Target, coenzyme PQQ synthesis protein D (PqqD) from Kytococcus: MPTIARAENVAYVDREDEVVVALLPSGPLRILQGPAVVVWDLVGEGALERDELIAQVLASYGEYPPEAPAQLSEAIDLLLAEGFLTA

Starting nanobody: QVQLVESGGGMVQPGGSLRLSCAASGFTIAFYGMSWVRRAPGKGPEWVSYISLRNGRKDYADSVKGRFTISRDNAKNTLYLQMNSLKPEDTALYYCARPASLISEPPTYIWGQGTQVTVSS

Computed backbone of the complex, before any changes:
Amino acid sequence: MPTIARAENVAYVDREDEVVVALLPSGPLRILQGPAVVVWDLVGEGALERDELIAQVLASYGEYPPEAPAQLSEAIDLLLAEGFLTA
Amino acid sequence: QVQLVESGGGMVQPGGSLRLSCAASGFTIAFYGMSWVRRAPGKGPEWVSYISLRNGRKDYADSVKGRFTISRDNAKNTLYLQMNSLKPEDTALYYCARPASLISEPPTYIWGQGTQVTVSS
Repeated sequence: MPTIARAENVAYVDREDEVVVALLPSGPLRILQGPAVVVWDLVGEGALERDELIAQVLASYGEYPPEAPAQLSEAIDLLLAEGFLTA
Repeated sequence: QVQLVESGGGMVQPGGSLRLSCAASGFTIAFYGMSWVRRAPGKGPEWVSYISLRNGRKDYADSVKGRFTISRDNAKNTLYLQMNSLKPEDTALYYCARPASLISEPPTYIWGQGTQVTVSS
């Protein structure tokens, strides 16, 4: 299983509960929110396999609704598709 | 299906208390910064309170600070607003809100249907 990391060609600025991101050199500014921020934050501590990333996020909350793993998986997929994460 | 359902509103005398609930379904409330917003008769929307997804920090409008408390229960996937020392000026339709999407420019928001709070003698 490939590891997931922040893309090297991303400029970013942290704000309260958002991350402002842009693909270098010429991508438009985008704003990450919600579980995209959760995933972005954890991956910034080091590259992780998808299942381990989801497991580590969920362990930090203790209790969560049954849709939480799928919601994190969707966030990972979106960030990969947009080029903000690489695998 | 993503849904927010506010409840707990009602009629109360000045000085009274109410606790509003915002039941979330279809998403994990802990993964979002969550807001309470109110709309009084004849006025535009007014931000009331916020709870951060990253550090749980709570912020309040000056008009409610010291009287209202935002909280959430991640196990129940529910946001709360405890309202104490209610004043006639707090009469409004109260909504909870979260960001509508994970990546945006500009951000938009999802709202519940609202719950009515009426403070009158």

On PqqD, the site spans an acidic patch (Asp14, Glu16, Asp17, Asp41), a strand leading into Gln33, and a largely hydrophobic surface including Pro35, Tyr61, Leu72 and Leu78. The binder's CDR2 faces the acids, CDR1 lies around target Pro35 and Tyr61, and CDR3 follows the strand. Numbering is sequential along each chain.

All structures and outcomes here are computed predictions, with no assay behind them. Each design mutates the template, meaning the best nanobody so far.

L102V/S104P is predicted to be deleterious. Binder Val102 keeps the backbone hydrogen bond to target Gln33 but no longer reaches target Ala75. Proline has no amide hydrogen, and position 104 loses its backbone bond to target Ile31, a plausible source of the penalty.

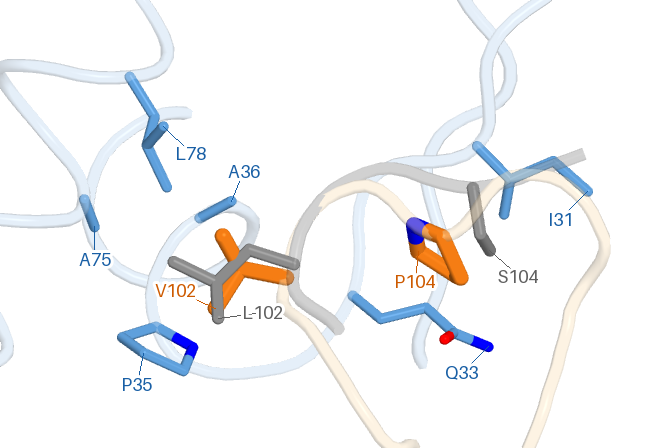
L102V/S104P beside target Ile31, Gln33 and Ala75, with old side chains gray, new ones orange and target residues blue. Only one of the repeated predictions is pictured each time, with dashes for its possible hydrogen bonds; the text goes by what most predictions agree on, which may be fewer bonds.

G33H/L102W ranks far lower. The mutations enlarge a glycine near target Asp17 and a leucine nestled against target Pro35, Ala36, Ala75 and Leu78. Crowding is possible, but there is no reliable model of the complex to check.

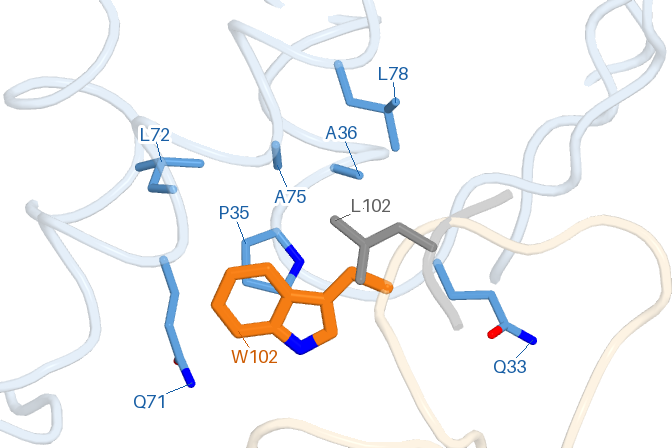
L102W among target Pro35, Ala36, Ala75 and Leu78.

L53A/S104T is expected to be a much weaker binder. In the template, Leu53 rests on target Asp17 and Gly34, while Ser104 hydrogen-bonds to target Ile31 and Gln33. The mutant cannot be placed with confidence, so the cause stays open.

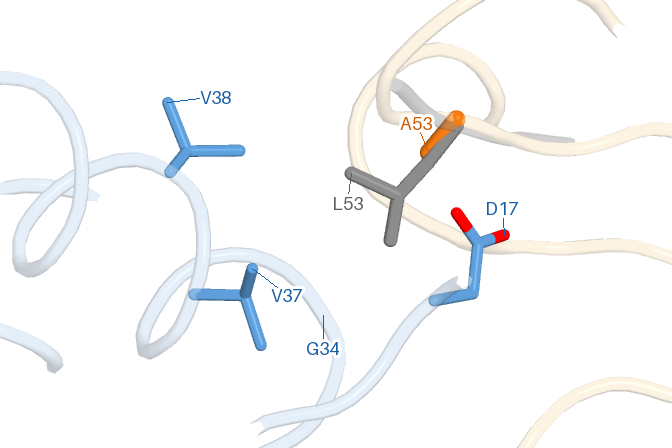
L53A near target Asp17 and Gly34.

A30I/I103V is predicted to be neutral. Binder Ile30 adds target Tyr64 to its contact with Tyr61, while the shorter Val103 gives up target Glu82 and Phe84. The gain and loss may cancel, and the template stays.

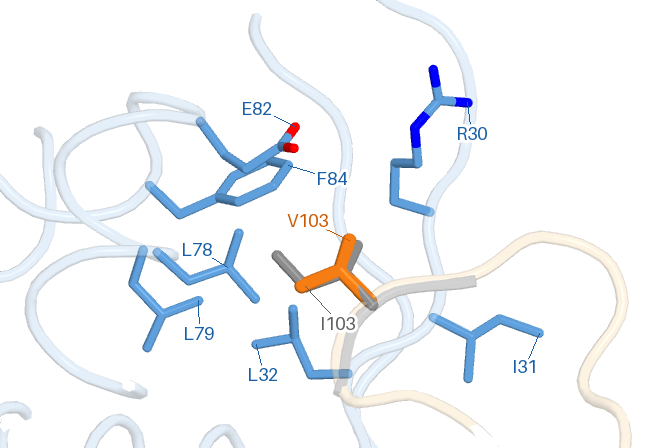
I103V among target Leu32, Leu78, Glu82 and Phe84.

With T28I/P99Y, the design ranks far lower. It removes a hydroxyl that bonds to target Gln71 and replaces a rigid proline against target Gln33 with a bulky aromatic. No trustworthy binding geometry emerges to show which matters.

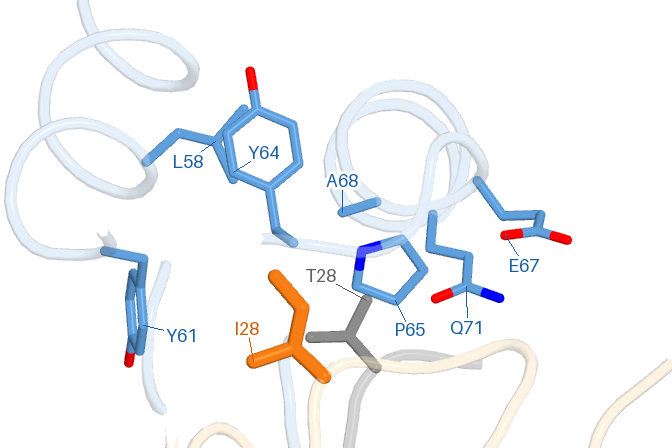
T28I near target Pro65, Ala68 and Gln71.

F31L/S104P is predicted to be very damaging. Binder Leu31 retains target Pro35, Tyr61 and Leu72 but loses Val38, Val57 and Ala68, suggesting an underfilled pocket. The proline again removes the backbone bond to target Ile31.

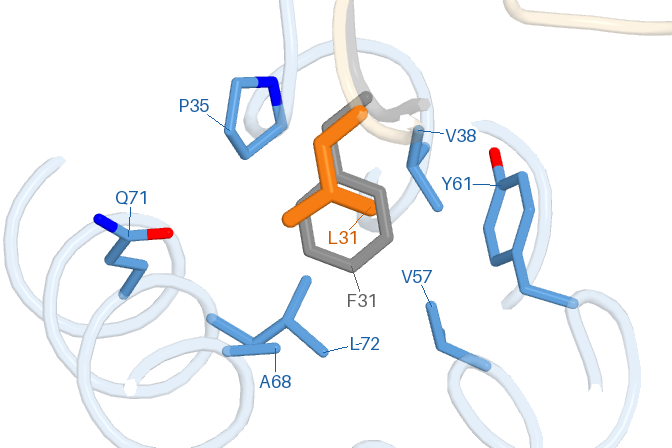
F31L among target Pro35, Val57, Tyr61 and Leu72.

F27R/L102H ranks lower. Binder Arg27 gains a salt bridge and His102 a hydrogen bond, both with target Glu74, but binder Thr28 loses its side-chain bond to target Gln71. Histidine also loses target Ala36 and may be too polar for the spot leucine occupied.

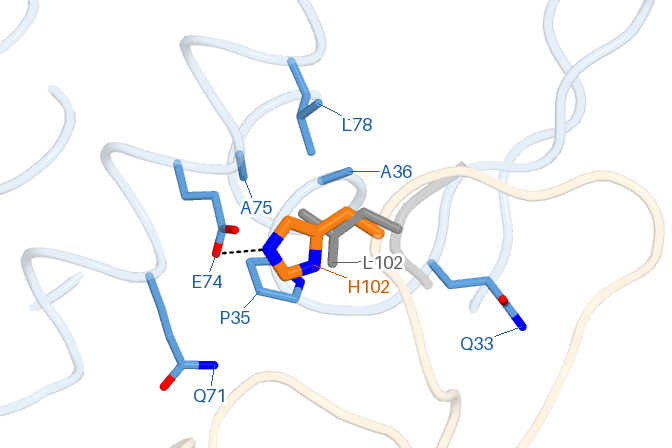
L102H near target Ala36, Glu74 and Leu78.

T28L/F31M is predicted to be tolerated, without a gain, and is not kept. Binder Leu28 trades hydrogen bonds to target Gln71 for packing against target Tyr61 and Tyr64, while Met31 loses target Val57 and Ala68. Better burial at one position may offset a looser fit at the other.

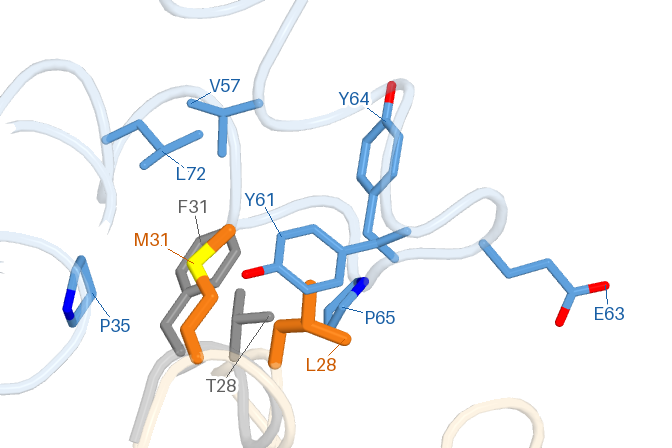
T28L/F31M beside target Val57, Tyr61, Tyr64 and Pro65.

L53E/R54Y is expected to be a far weaker binder. The template's Arg54 forms salt bridges with target Asp14 and Asp41. Removing that cation while adding an acid near target Asp17 probably creates repulsion, though the modelled complex is too uncertain to read.

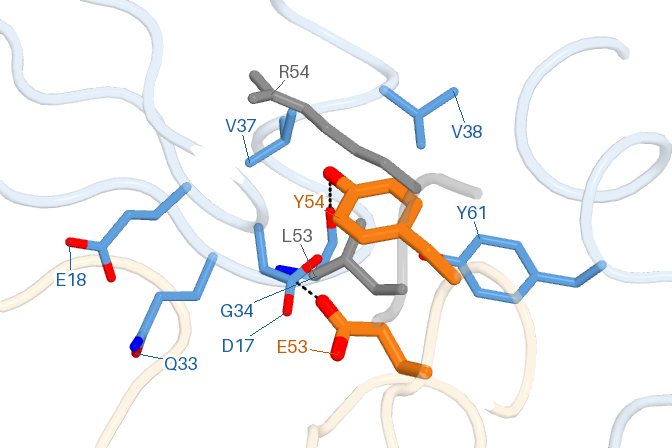
L53E/R54Y near target Asp17, Gly34 and Val37.

T28F/L102V ranks far higher and becomes the template. Binder Phe28 lies against target Tyr61, Tyr64, Pro65 and Ala68 while keeping the backbone bond to Gln71. Binder Val102 touches less than leucine did, losing target Ala75 and Leu78. The aromatic packing therefore looks the likelier benefit, although the pair does not isolate it.

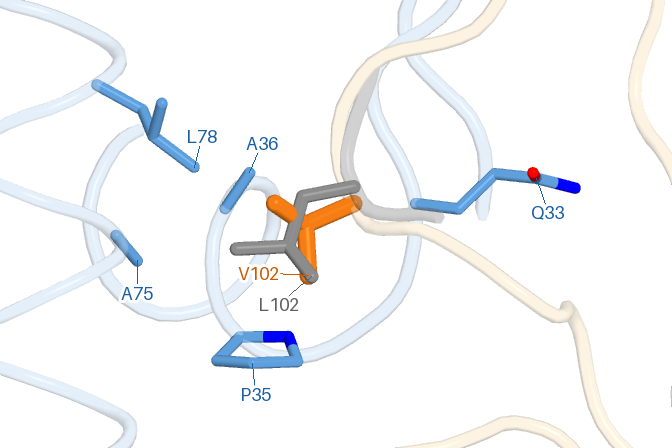
L102V beside target Gln33, Pro35 and Ala36.

On this template, F28T/S104T is predicted to be strongly deleterious. Binder Thr28 recovers its side-chain bond to target Gln71 but leaves both tyrosines, which suggests that the packing is worth more. Binder Thr104 keeps the backbone bond to target Ile31 and loses the bond to Gln33.

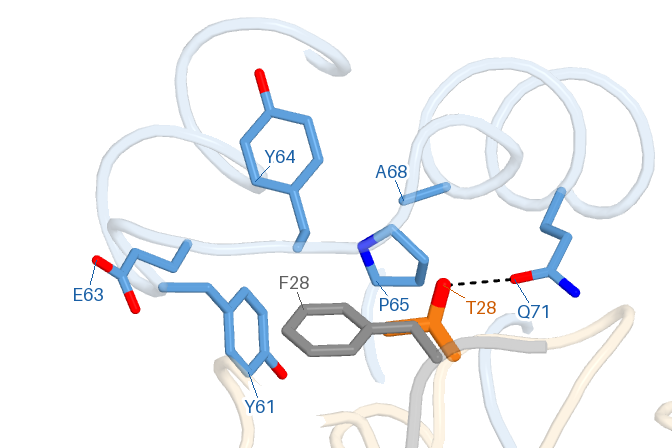
F28T near target Tyr61, Tyr64 and Gln71.

G26H/R54K ranks about level with the template and is not adopted. Binder His26 only grazes target Glu67, as glycine did. Binder Lys54 loses the salt bridge to target Asp14 but holds the one to Asp41, so keeping a positive charge may suffice.

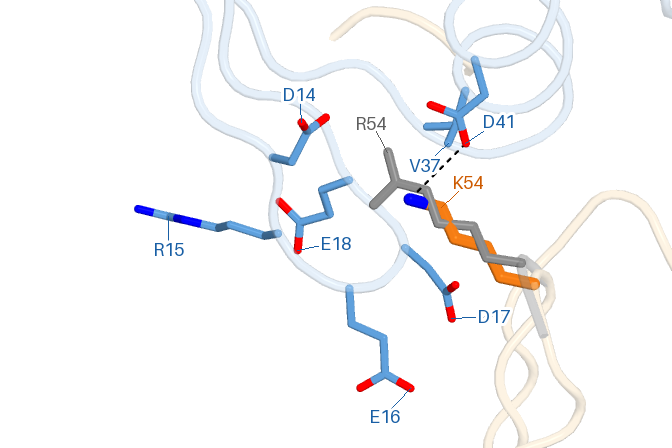
R54K among target Asp14, Glu16 and Asp41.

A30P/V102Q is expected to be a weaker binder. Binder Pro30 still touches target Tyr61, and Gln102 reaches target Ala75 and Leu78 and bonds to the backbone of Ala36. These contacts do not explain the drop; loop strain or the cost of burying an amide might.

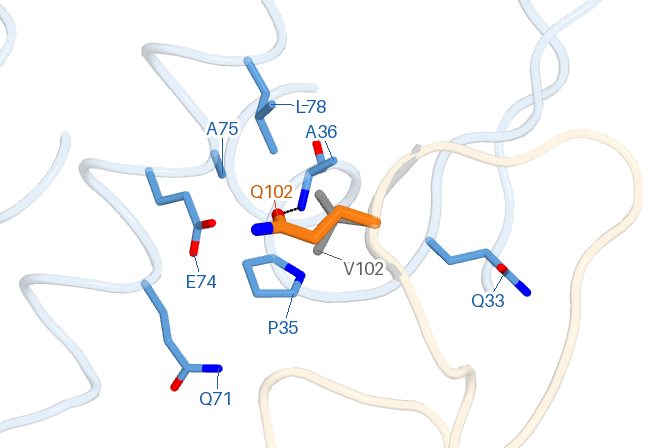
V102Q near target Ala36, Ala75 and Leu78.

For L53V/P107G, the predicted damage is large. Binder Val53 loses target Gly34, and Gly107 lets go of target Ile31, which binder Pro106 touches instead. The contact changes are modest, so added flexibility in CDR3 may contribute.

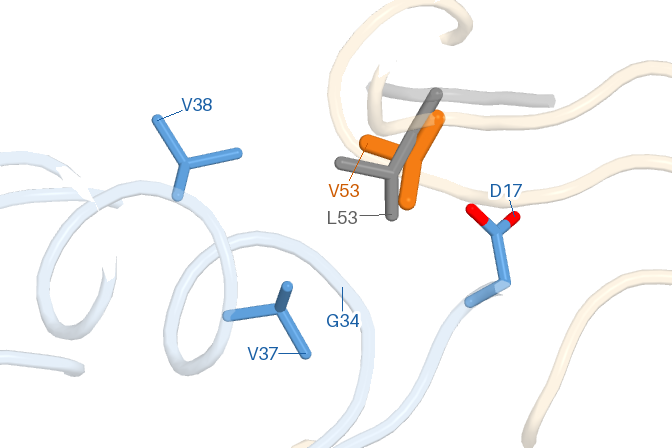
L53V beside target Asp17 and Gly34.

F28A/F31H ranks far lower. Binder Ala28 retains only target Pro65, and the more polar His31 loses target Val57, Ala68 and Gln71. Stripping so much hydrophobic packing from CDR1 is the likely cause.

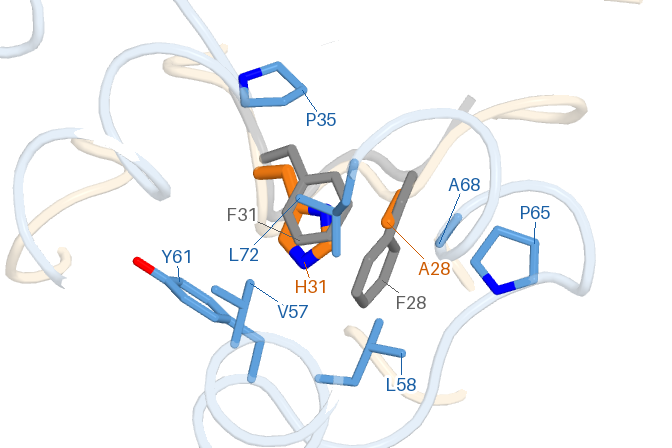
F28A/F31H among target Val57, Tyr61, Pro65 and Ala68.

G33Y/P107L is predicted to be deleterious. Binder Tyr33 settles against target Asp17 while binder Tyr50 and Leu53 lose packing, as though the new ring displaces them. Binder position 107 shifts its contact from target Ile31 to Gln33.

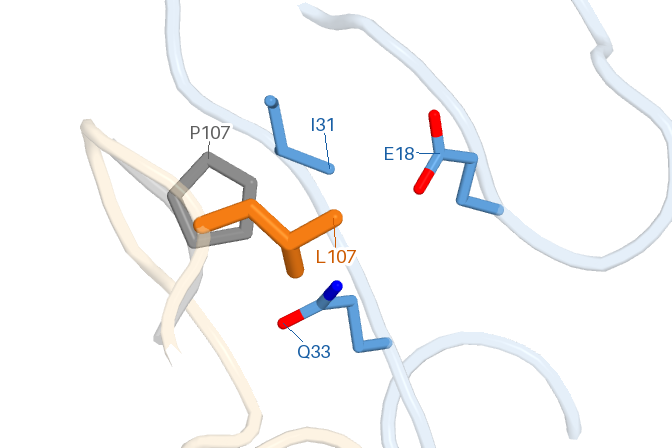
P107L near target Ile31 and Gln33.

Y32W/S101N is predicted to be beneficial and becomes the template. Binder Trp32 keeps target Gly34 and Pro35 and extends to Gln33, whereas Asn101, like the serine, only brushes that glutamine. The broader indole is a plausible contributor, as is a new backbone bond from binder Gly26 to target Gln71.

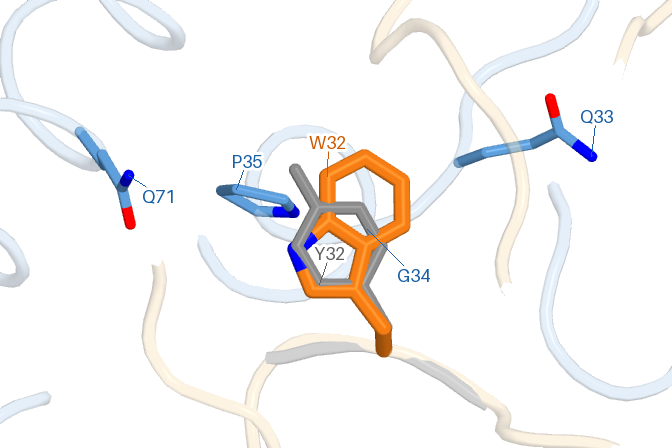
Y32W beside target Gln33, Gly34 and Pro35.

S104T/P106R ranks higher and is kept. Binder Thr104 preserves the backbone bond to target Ile31 but loses the bond to Gln33, and position 106 makes no lasting contact as either proline or arginine. The direct contacts do not explain the gain. Binder Val102 now reaches target Ala36, Ala75 and Leu78, so the loop may sit better, and added positive charge may suit this acidic protein.

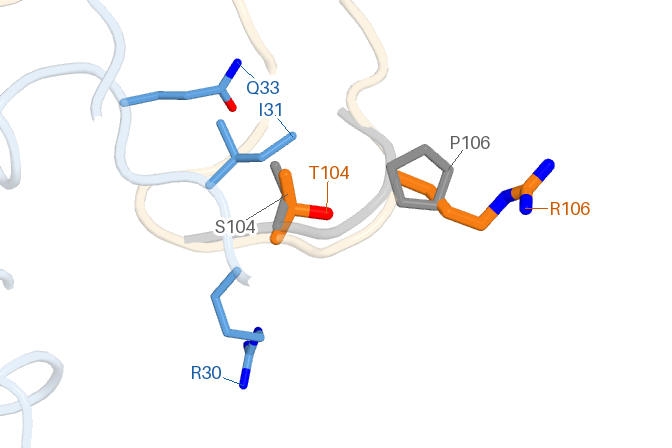
S104T/P106R near target Arg30, Ile31 and Gln33.

The best design overall carries T28F/Y32W/S101N/L102V/S104T/P106R. It ranks far higher than the start, and its interface is predicted with confidence.

Final nanobody: QVQLVESGGGMVQPGGSLRLSCAASGFFIAFWGMSWVRRAPGKGPEWVSYISLRNGRKDYADSVKGRFTISRDNAKNTLYLQMNSLKPEDTALYYCARPANVITERPTYIWGQGTQVTVSS

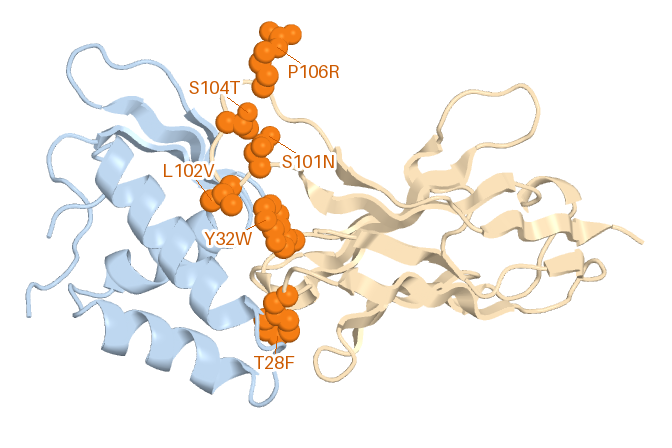
The final complex, with PqqD pale blue, the nanobody pale orange and side chains that differ from the start as orange spheres.

Against PqqD, the predictions favor an aromatic CDR1: Phe28 against target Tyr61 and Tyr64, Phe31 in the pocket lined by target Pro35, Val57 and Leu72, and Trp32 over target Gln33 to Pro35. In CDR2, they favor keeping Leu53 and a cation at 54, with Tyr50 and Ser52 hydrogen-bonding to target Asp17. In CDR3, they favor aliphatic side chains at 102 and 103, serine or threonine at 104, and Pro107, with the backbone paired to target Ile31 and Gln33.

Since the mutations come in pairs, these single-position preferences are inferences. With that caution, the predictions argue against small side chains at binder position 28, leucine or histidine at 31, bulk at 33, added negative charge facing the acidic patch, large aromatic or polar residues at 102, and proline at 104.